The target is a bacterial glutaredoxin domain-containing protein.

Target sequence: MFKIYGSTMCPDCVACKQNFDRYGVEYEFLDITASLKTLKEFLILRDQEAVFNHLKAIHDIGLPALVREDGSVFTDWESYLQEMGKEVIWENTGHACSLDHRGC

Starting minibinder: SLYLEDLKGISPEFIYYYKALVIIVKRFWDTDEQRREILRRYVRLFVEEEMEEEGIESEEEFERRAEEMFRKMWRALKKVMREHRRRRAAQ

Predicted starting complex, target first:
Amino acid sequence: MFKIYGSTMCPDCVACKQNFDRYGVEYEFLDITASLKTLKEFLILRDQEAVFNHLKAIHDIGLPALVREDGSVFTDWESYLQEMGKEVIWENTGHACSLDHRGC
Amino acid sequence: SLYLEDLKGISPEFIYYYKALVIIVKRFWDTDEQRREILRRYVRLFVEEEMEEEGIESEEEFERRAEEMFRKMWRALKKVMREHRRRRAAQ
Repeated sequence: MFKIYGSTMCPDCVACKQNFDRYGVEYEFLDITASLKTLKEFLILRDQEAVFNHLKAIHDIGLPALVREDGSVFTDWESYLQEMGKEVIWENTGHACSLDHRGC
Repeated sequence: SLYLEDLKGISPEFIYYYKALVIIVKRFWDTDEQRREILRRYVRLFVEEEMEEEGIESEEEFERRAEEMFRKMWRALKKVMREHRRRRAAQ
């Protein structure tokens, strides 16, 4: 089961949840805008994990951030699904920020 | 330029969250109304946590602290966003 740090106000995070729900991927969604505890947890990950180094350099917050049961962290949820042979679907959003890797 | 001079008297812990909030609002929220609303939410959560740690349950004191902190933080955040937009327009 994944832990997903994100925000319901972030289109990329919404799309991630929709695709994971569609394909039956189990996760716990942790909204960084609903709890200071959750924000603190996310910022610790962002400070520690190398996956965020490039994102920090281009001034990207790094959401959604996905944590596996073994504690490893990734942000490219689209590639994860594609490697499982699943099509990524963008419904009712109009635009997907992750397609250009900017501004989510 | 985080405009920290506007945040005199605010705890170091909350300054840390303010810095994180600046990063978040530059990427996710495109209107001042959206930025204002998310700032208000964070301020209220923080004040609630502080008062719980102090053992204070006064609703009047909560609203007073939250409004004061929000006013200071919003003043600083508006300056940050004005500078951010200016830099983007120069690119």

Every structure here is a prediction, and every effect on binding is a computational judgment of the modelled interface rather than a measurement.

The first design makes the swap R27Q in the binder's first helix, and predicted binding is much stronger. The arginine lies against the target's H59 and hydrogen bonds to its backbone. Glutamine engages the same target loop a little further along, touching D60 and I61 and bonding to the backbone of I61. A shorter, neutral amide may simply fit this loop better. Elsewhere, the binder's Y16 gains a hydrogen bond to the backbone of target L43, and its Y17 reaches target L36. This design becomes the reference, the best so far, on which new swaps are made and judged.

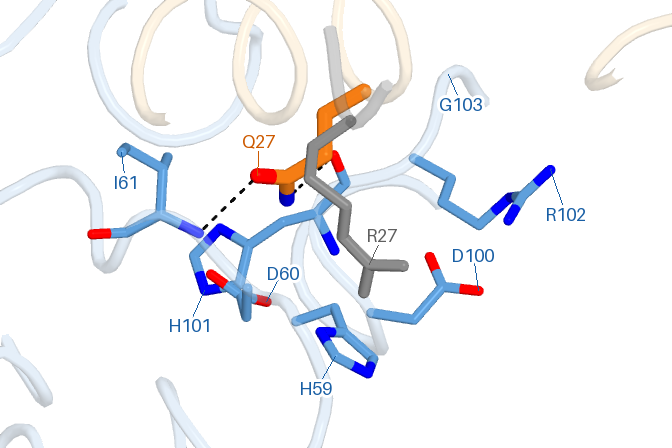
R27Q beside target H59, D60 and I61, with the old side chain in gray, the new one in orange and the target's residues in blue. These views use one predicted model apiece and draw its polar contacts as dashes; the text follows the consensus of the predictions, so the two can differ.

Y42V, in the second helix, is computed to be highly unfavorable. Tyrosine rests against the target's T33 and L39 and hydrogen bonds to the backbone of I32 and T33. Valine keeps no steady contact, probably because it is too short to span the gap and its side chain cannot form a hydrogen bond. The bond from binder Y16 to target L43 also disappears. The reference keeps Y42.

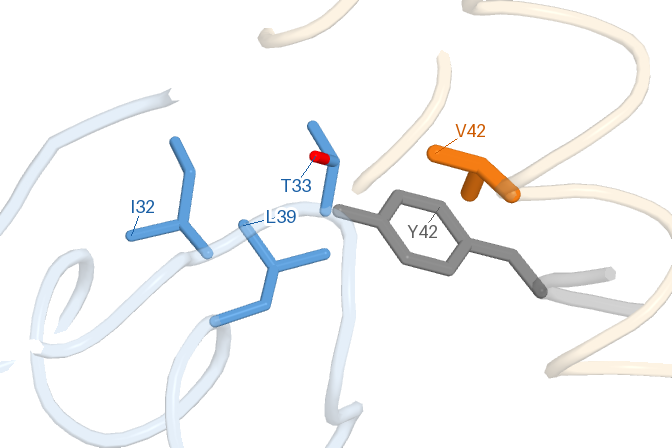
Y42V with target residues I32, T33 and L39.

With L45E, also in the second helix, predicted binding is far stronger. Leucine touches only the target's L36. Glutamate keeps that contact, adds S35, and hydrogen bonds to the backbone of L36 and K37. These residues begin a target helix, where exposed backbone NH groups tend to welcome a negative charge, so the carboxylate plausibly acts as a cap. The binder's I24 also picks up target I32 and T33, and its R41 meets A34, although Y16 loses its bond to the target backbone. E45 joins Q27 in the reference.

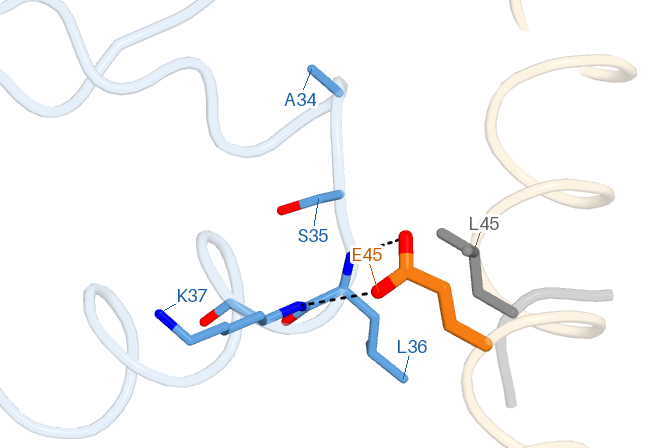
L45E with the target stretch from A34 to K37.

The next design pairs D30L, in the loop after the first helix, with R35A in the second helix, and the predicted effect is positive. Position 30 touches the target's M9 before and after, but leucine is a more natural partner than aspartate for a greasy methionine. Position 35 has no steady target contact in either form. Meanwhile, binder F28 loses target M9, and binder Y42 loses T33. A better hydrophobic match could explain the gain, but neither swap is tested alone, so neither can take the credit. Both go into the reference.

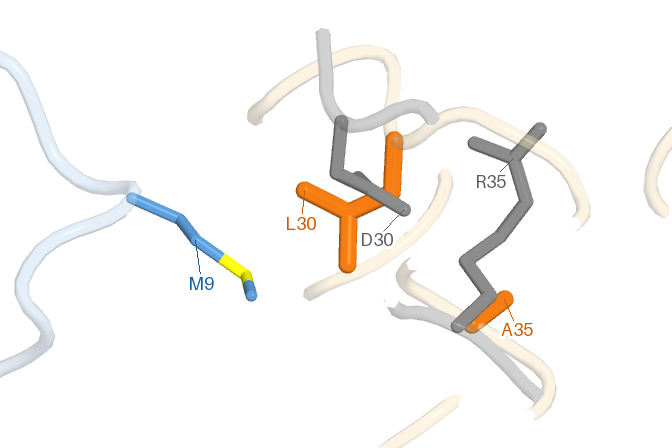
D30L and R35A, shown with the target's M9.

Combining Q34M and E45D in the second helix leaves predicted binding about the same. Methionine at 34 sits against the target's M9, as glutamine does. The shorter aspartate at 45 still touches target L36 and bonds to its backbone, but gives up S35 and the bond to K37, while binder Y42 regains T33. An acid that reaches the start of the target helix may be enough, though the two swaps could also offset each other. Neither is kept.

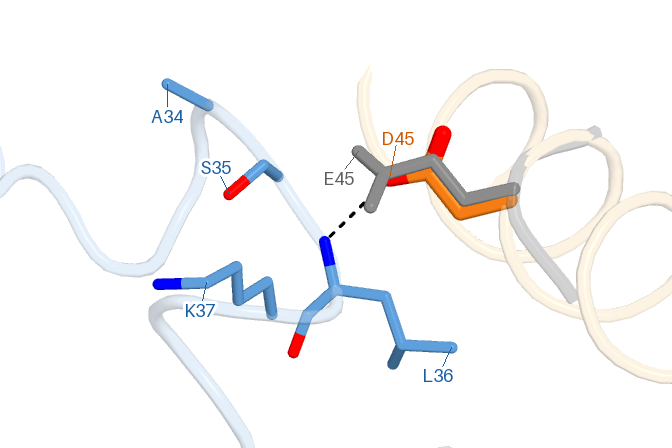
E45D alongside target A34, S35, L36 and K37.

Y16R and I24L, both in the first helix, are together computed to be neutral. Y16 leans on the target's L43 and hydrogen bonds to D47, whereas arginine here only grazes L43. Leucine at 24 holds on to target I32 and I61 but lets go of T33, and binder F28 loses L63. These contacts appear to be dispensable, and the reference stands.

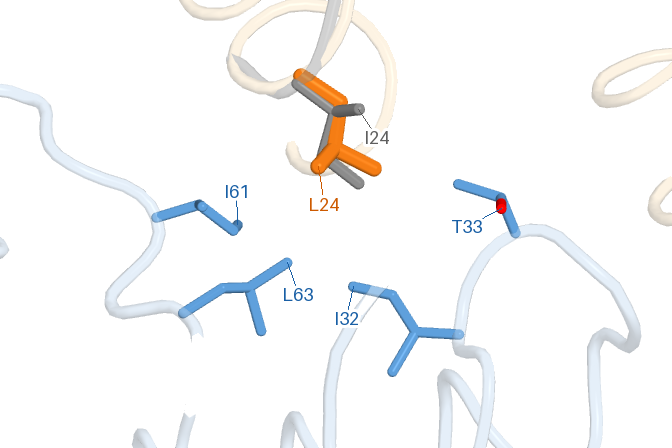
I24L among target residues I32, T33, I61 and L63.

On its own, Y16R is expected neither to help nor to hurt. This time arginine forms a salt bridge with the target's D47, replacing the tyrosine's hydrogen bond to that residue and its contact with L43. That could be an even trade, but the previous design holds up without the salt bridge, which suggests that little depends on this position. Y16 stays.

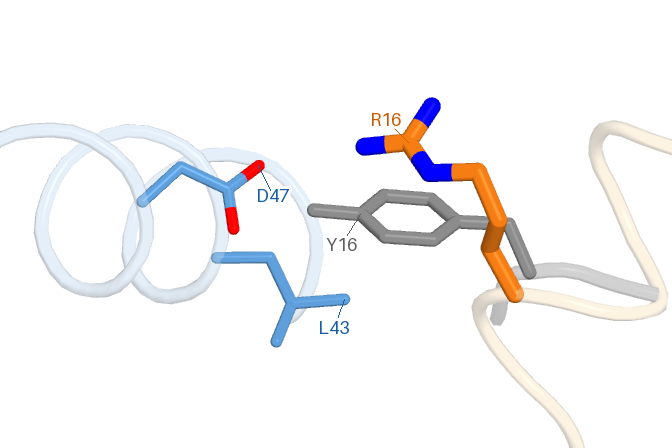
Y16R with the target's L43 and D47.

Predicted binding is weaker when Y16Q and Q27H are made together in the first helix. Glutamine at 16 has no steady hold on the target, giving up L43 and D47. Histidine at 27 only brushes target D60, where Q27 hydrogen bonds to both D60 and the backbone of I61. A new contact between binder A20 and target L39 does not make up for this. Since position 16 tolerates arginine, the lost bonds at 27 are the likelier cause, but this design cannot separate the swaps. Both are dropped.

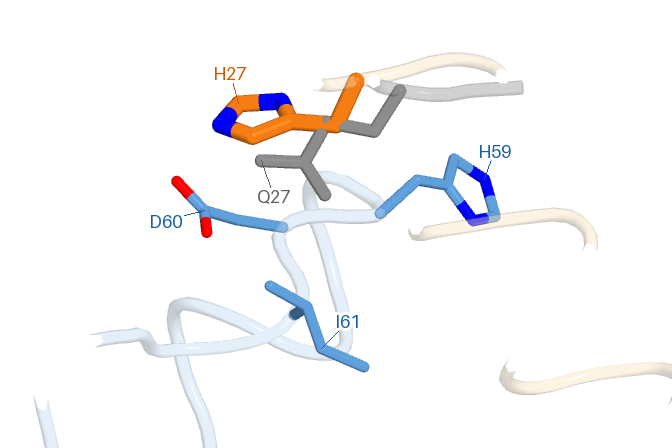
Q27H next to target H59, D60 and I61.

Y17F removes a hydroxyl from the first helix, with no appreciable predicted effect. Phenylalanine covers the same target residues as tyrosine: L36, L39, K40 and L43. The salt bridge between binder E13 and target K40 is lost at no evident cost. The hydroxyl seems unnecessary on this leucine-rich face of the target helix, but removing it brings no gain, so the reference retains Y17.

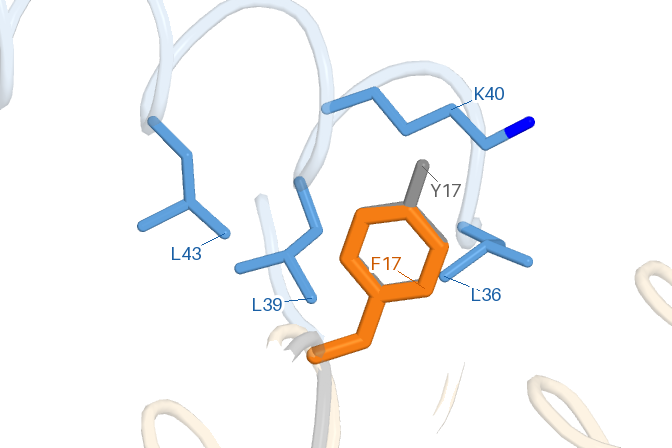
Y17F against target L36, L39, K40 and L43.

A design with A20V in the first helix and Y42W in the second comes out level with the reference in predicted binding. Valine touches the target's L43 just as alanine does. Tryptophan preserves the hydrogen bond to the backbone of target I32 and the contacts with L36 and L39, exchanging S35 for T33. Unlike valine at 42, it offers a large ring and a hydrogen bond donor, which may be why it can stand in for tyrosine. Binder I24 loses target I32, and binder F28 loses L63. Neither swap is carried forward.

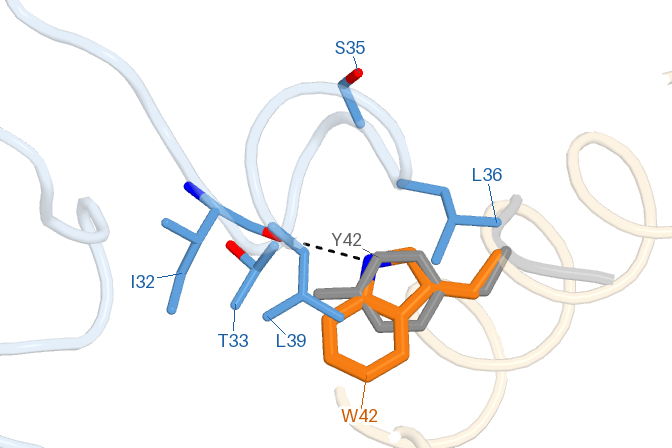
Y42W with target I32, T33, S35, L36 and L39.

Q27F in the first helix, together with I38H in the second, is expected to hurt binding badly. Phenylalanine still lies against the target's D60, but its ring cannot make glutamine's hydrogen bonds to D60 and I61. Histidine at 38 keeps isoleucine's contacts with target M9 and T33 and adds a bond to the T33 backbone. Binder Y42 regains T33, while E45 loses its bond to target K37. The missing bonds at 27 are a plausible cause, although a polar histidine beside M9 may carry its own cost. The reference is unchanged.

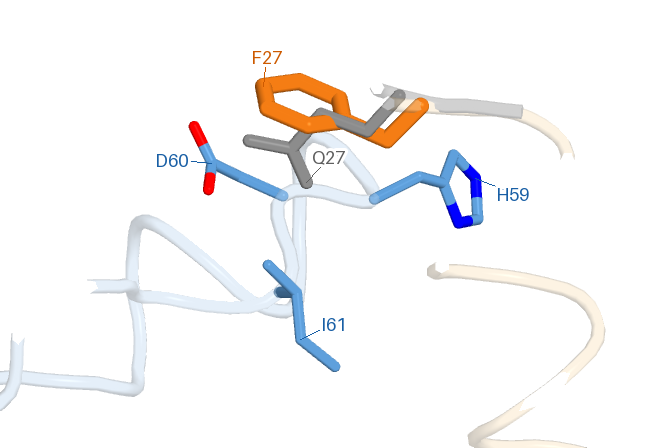
Q27F beside the target loop residues H59, D60 and I61.

Taken alone, I24L makes little difference to predicted binding. As it does when paired with Y16R, leucine touches the target's I32 and I61 but not T33, and binder F28 slips off L63. Either aliphatic shape seems able to fill the space between the target's isoleucines. I24 remains in place.

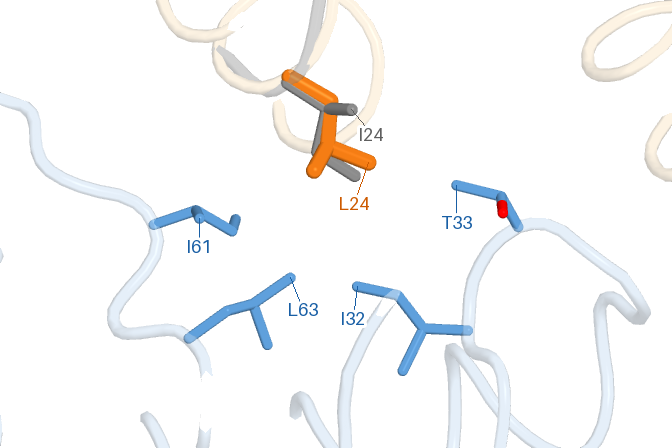
I24L with the target's I32, T33, I61 and L63.

Pairing Y42W with E68R, in the third helix, is computed to be neither favorable nor unfavorable. Position 68 has no steady target contact with either charge. Tryptophan again bonds to the backbone of target I32 and lies across T33, L36 and L39, while binder I24 and F28 lose I32 and L63 respectively. The pair is set aside.

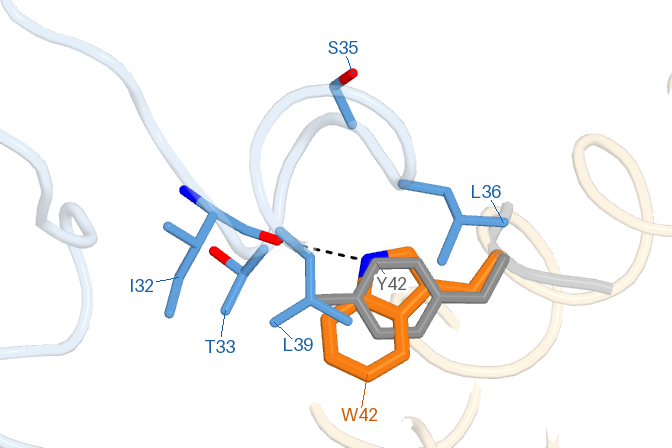
Y42W surrounded by target I32, T33, S35, L36 and L39.

Y17Q replaces an aromatic ring in the first helix with an amide, and predicted binding holds about steady. Glutamine still reaches the target's L36, L39 and K40, though no longer L43. Binder Y16 settles against target D47, and Y42 regains target T33, which may compensate. A ring is apparently not required at 17, but the swap earns no place in the reference.

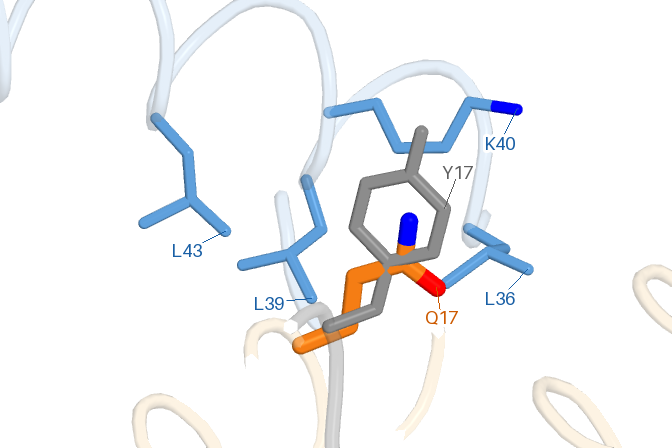
Y17Q facing target L36, L39, K40 and L43.

When Y42W comes with K8E, in a loop near the binder's N-terminus, the predicted effect is negligible. Neither lysine nor glutamate at 8 has a lasting contact with the target. Tryptophan keeps the backbone bond to target I32 and trades S35 for T33, and binder I24 again loses touch with I32. The reference keeps K8 and Y42.

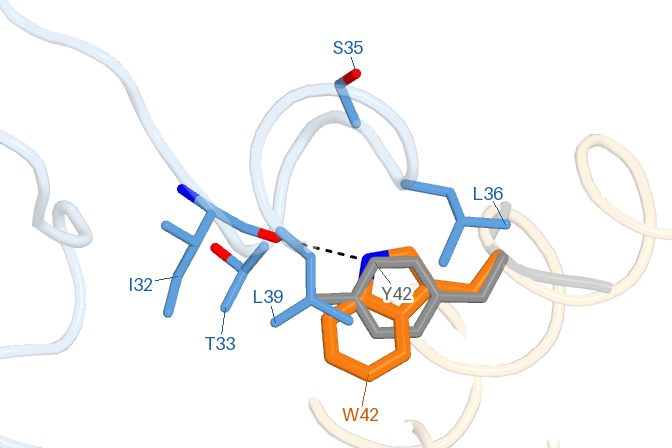
Y42W near target residues I32, T33, S35, L36 and L39.

I23L in the first helix, combined with Y42W, gives much the same predicted binding as the reference. Leucine at 23 keeps isoleucine's contact with the target's I61 and adds H59. Tryptophan repeats its bond to target I32 and its contacts with T33, L36 and L39, while binder E45 loses its bond to the K37 backbone. These shifts bring no net benefit, and neither swap is adopted.

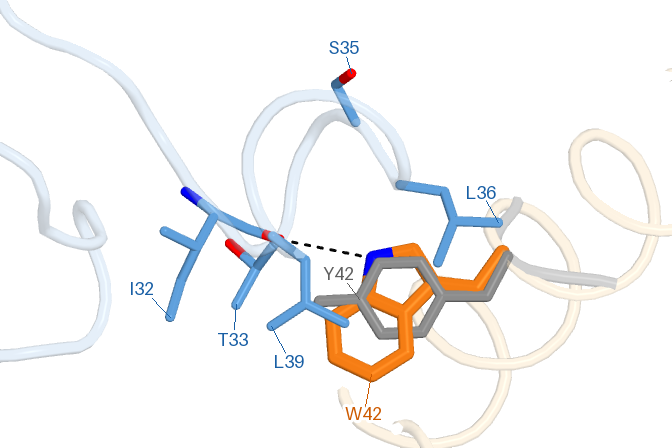
Y42W shown with I32, T33, S35, L36 and L39 of the target.

The best design overall carries R27Q, D30L, R35A and L45E. Its predicted binding is far stronger than that of the starting minibinder, and its interface is modelled with confidence.

Final sequence: SLYLEDLKGISPEFIYYYKALVIIVKQFWLTDEQAREILRRYVREFVEEEMEEEGIESEEEFERRAEEMFRKMWRALKKVMREHRRRRAAQ

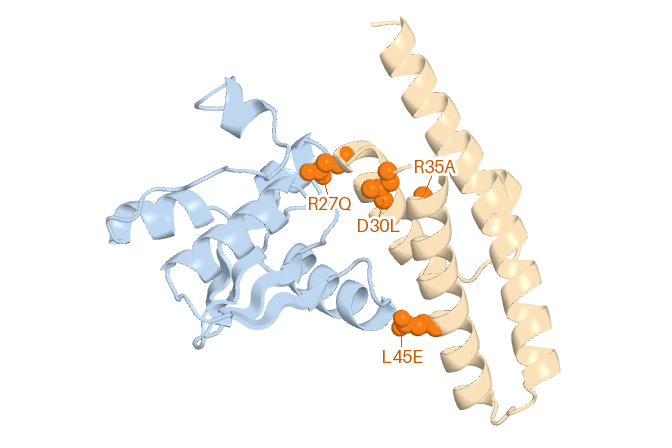
The whole final complex, with the target in pale blue, the binder in pale orange and the side chains that differ from the start as orange spheres.

Against this target, the predictions favor side chains that hydrogen bond to exposed backbone, with binder positions 27, 42 and 45 carrying the clearest effects. At 27 they favor glutamine, which bonds to the target's D60 and the backbone of I61. At 42 they favor a large aromatic donor that reaches the backbone of target I32 while covering L36 and L39. Tyrosine does this, and designs with tryptophan fare about as well. At 45 they favor an acid facing the start of the target helix at L36 and K37. Glutamate far outperforms leucine, and aspartate appears comparable in the one pairing tried.

Around these anchors, the favored interface is largely hydrophobic. Binder I23, I24 and F28 gather around the target's I61, while L30 and I38 meet its M9, though the computed benefit of L30 cannot be separated from that of A35. Binder positions 16, 17 and 24 each accept a substitution with little predicted change, as do 20 and 23 in paired swaps. Designs that reverse a charge away from the interface, at 8 or 68, show no gain.

The predictions argue against choices that give up the backbone anchors: a small side chain such as valine at 42, leucine at 45, or arginine at 27, which bonds to a different part of the target loop. Histidine and phenylalanine at 27 also look best avoided, with the caveat that each appears only alongside a second swap.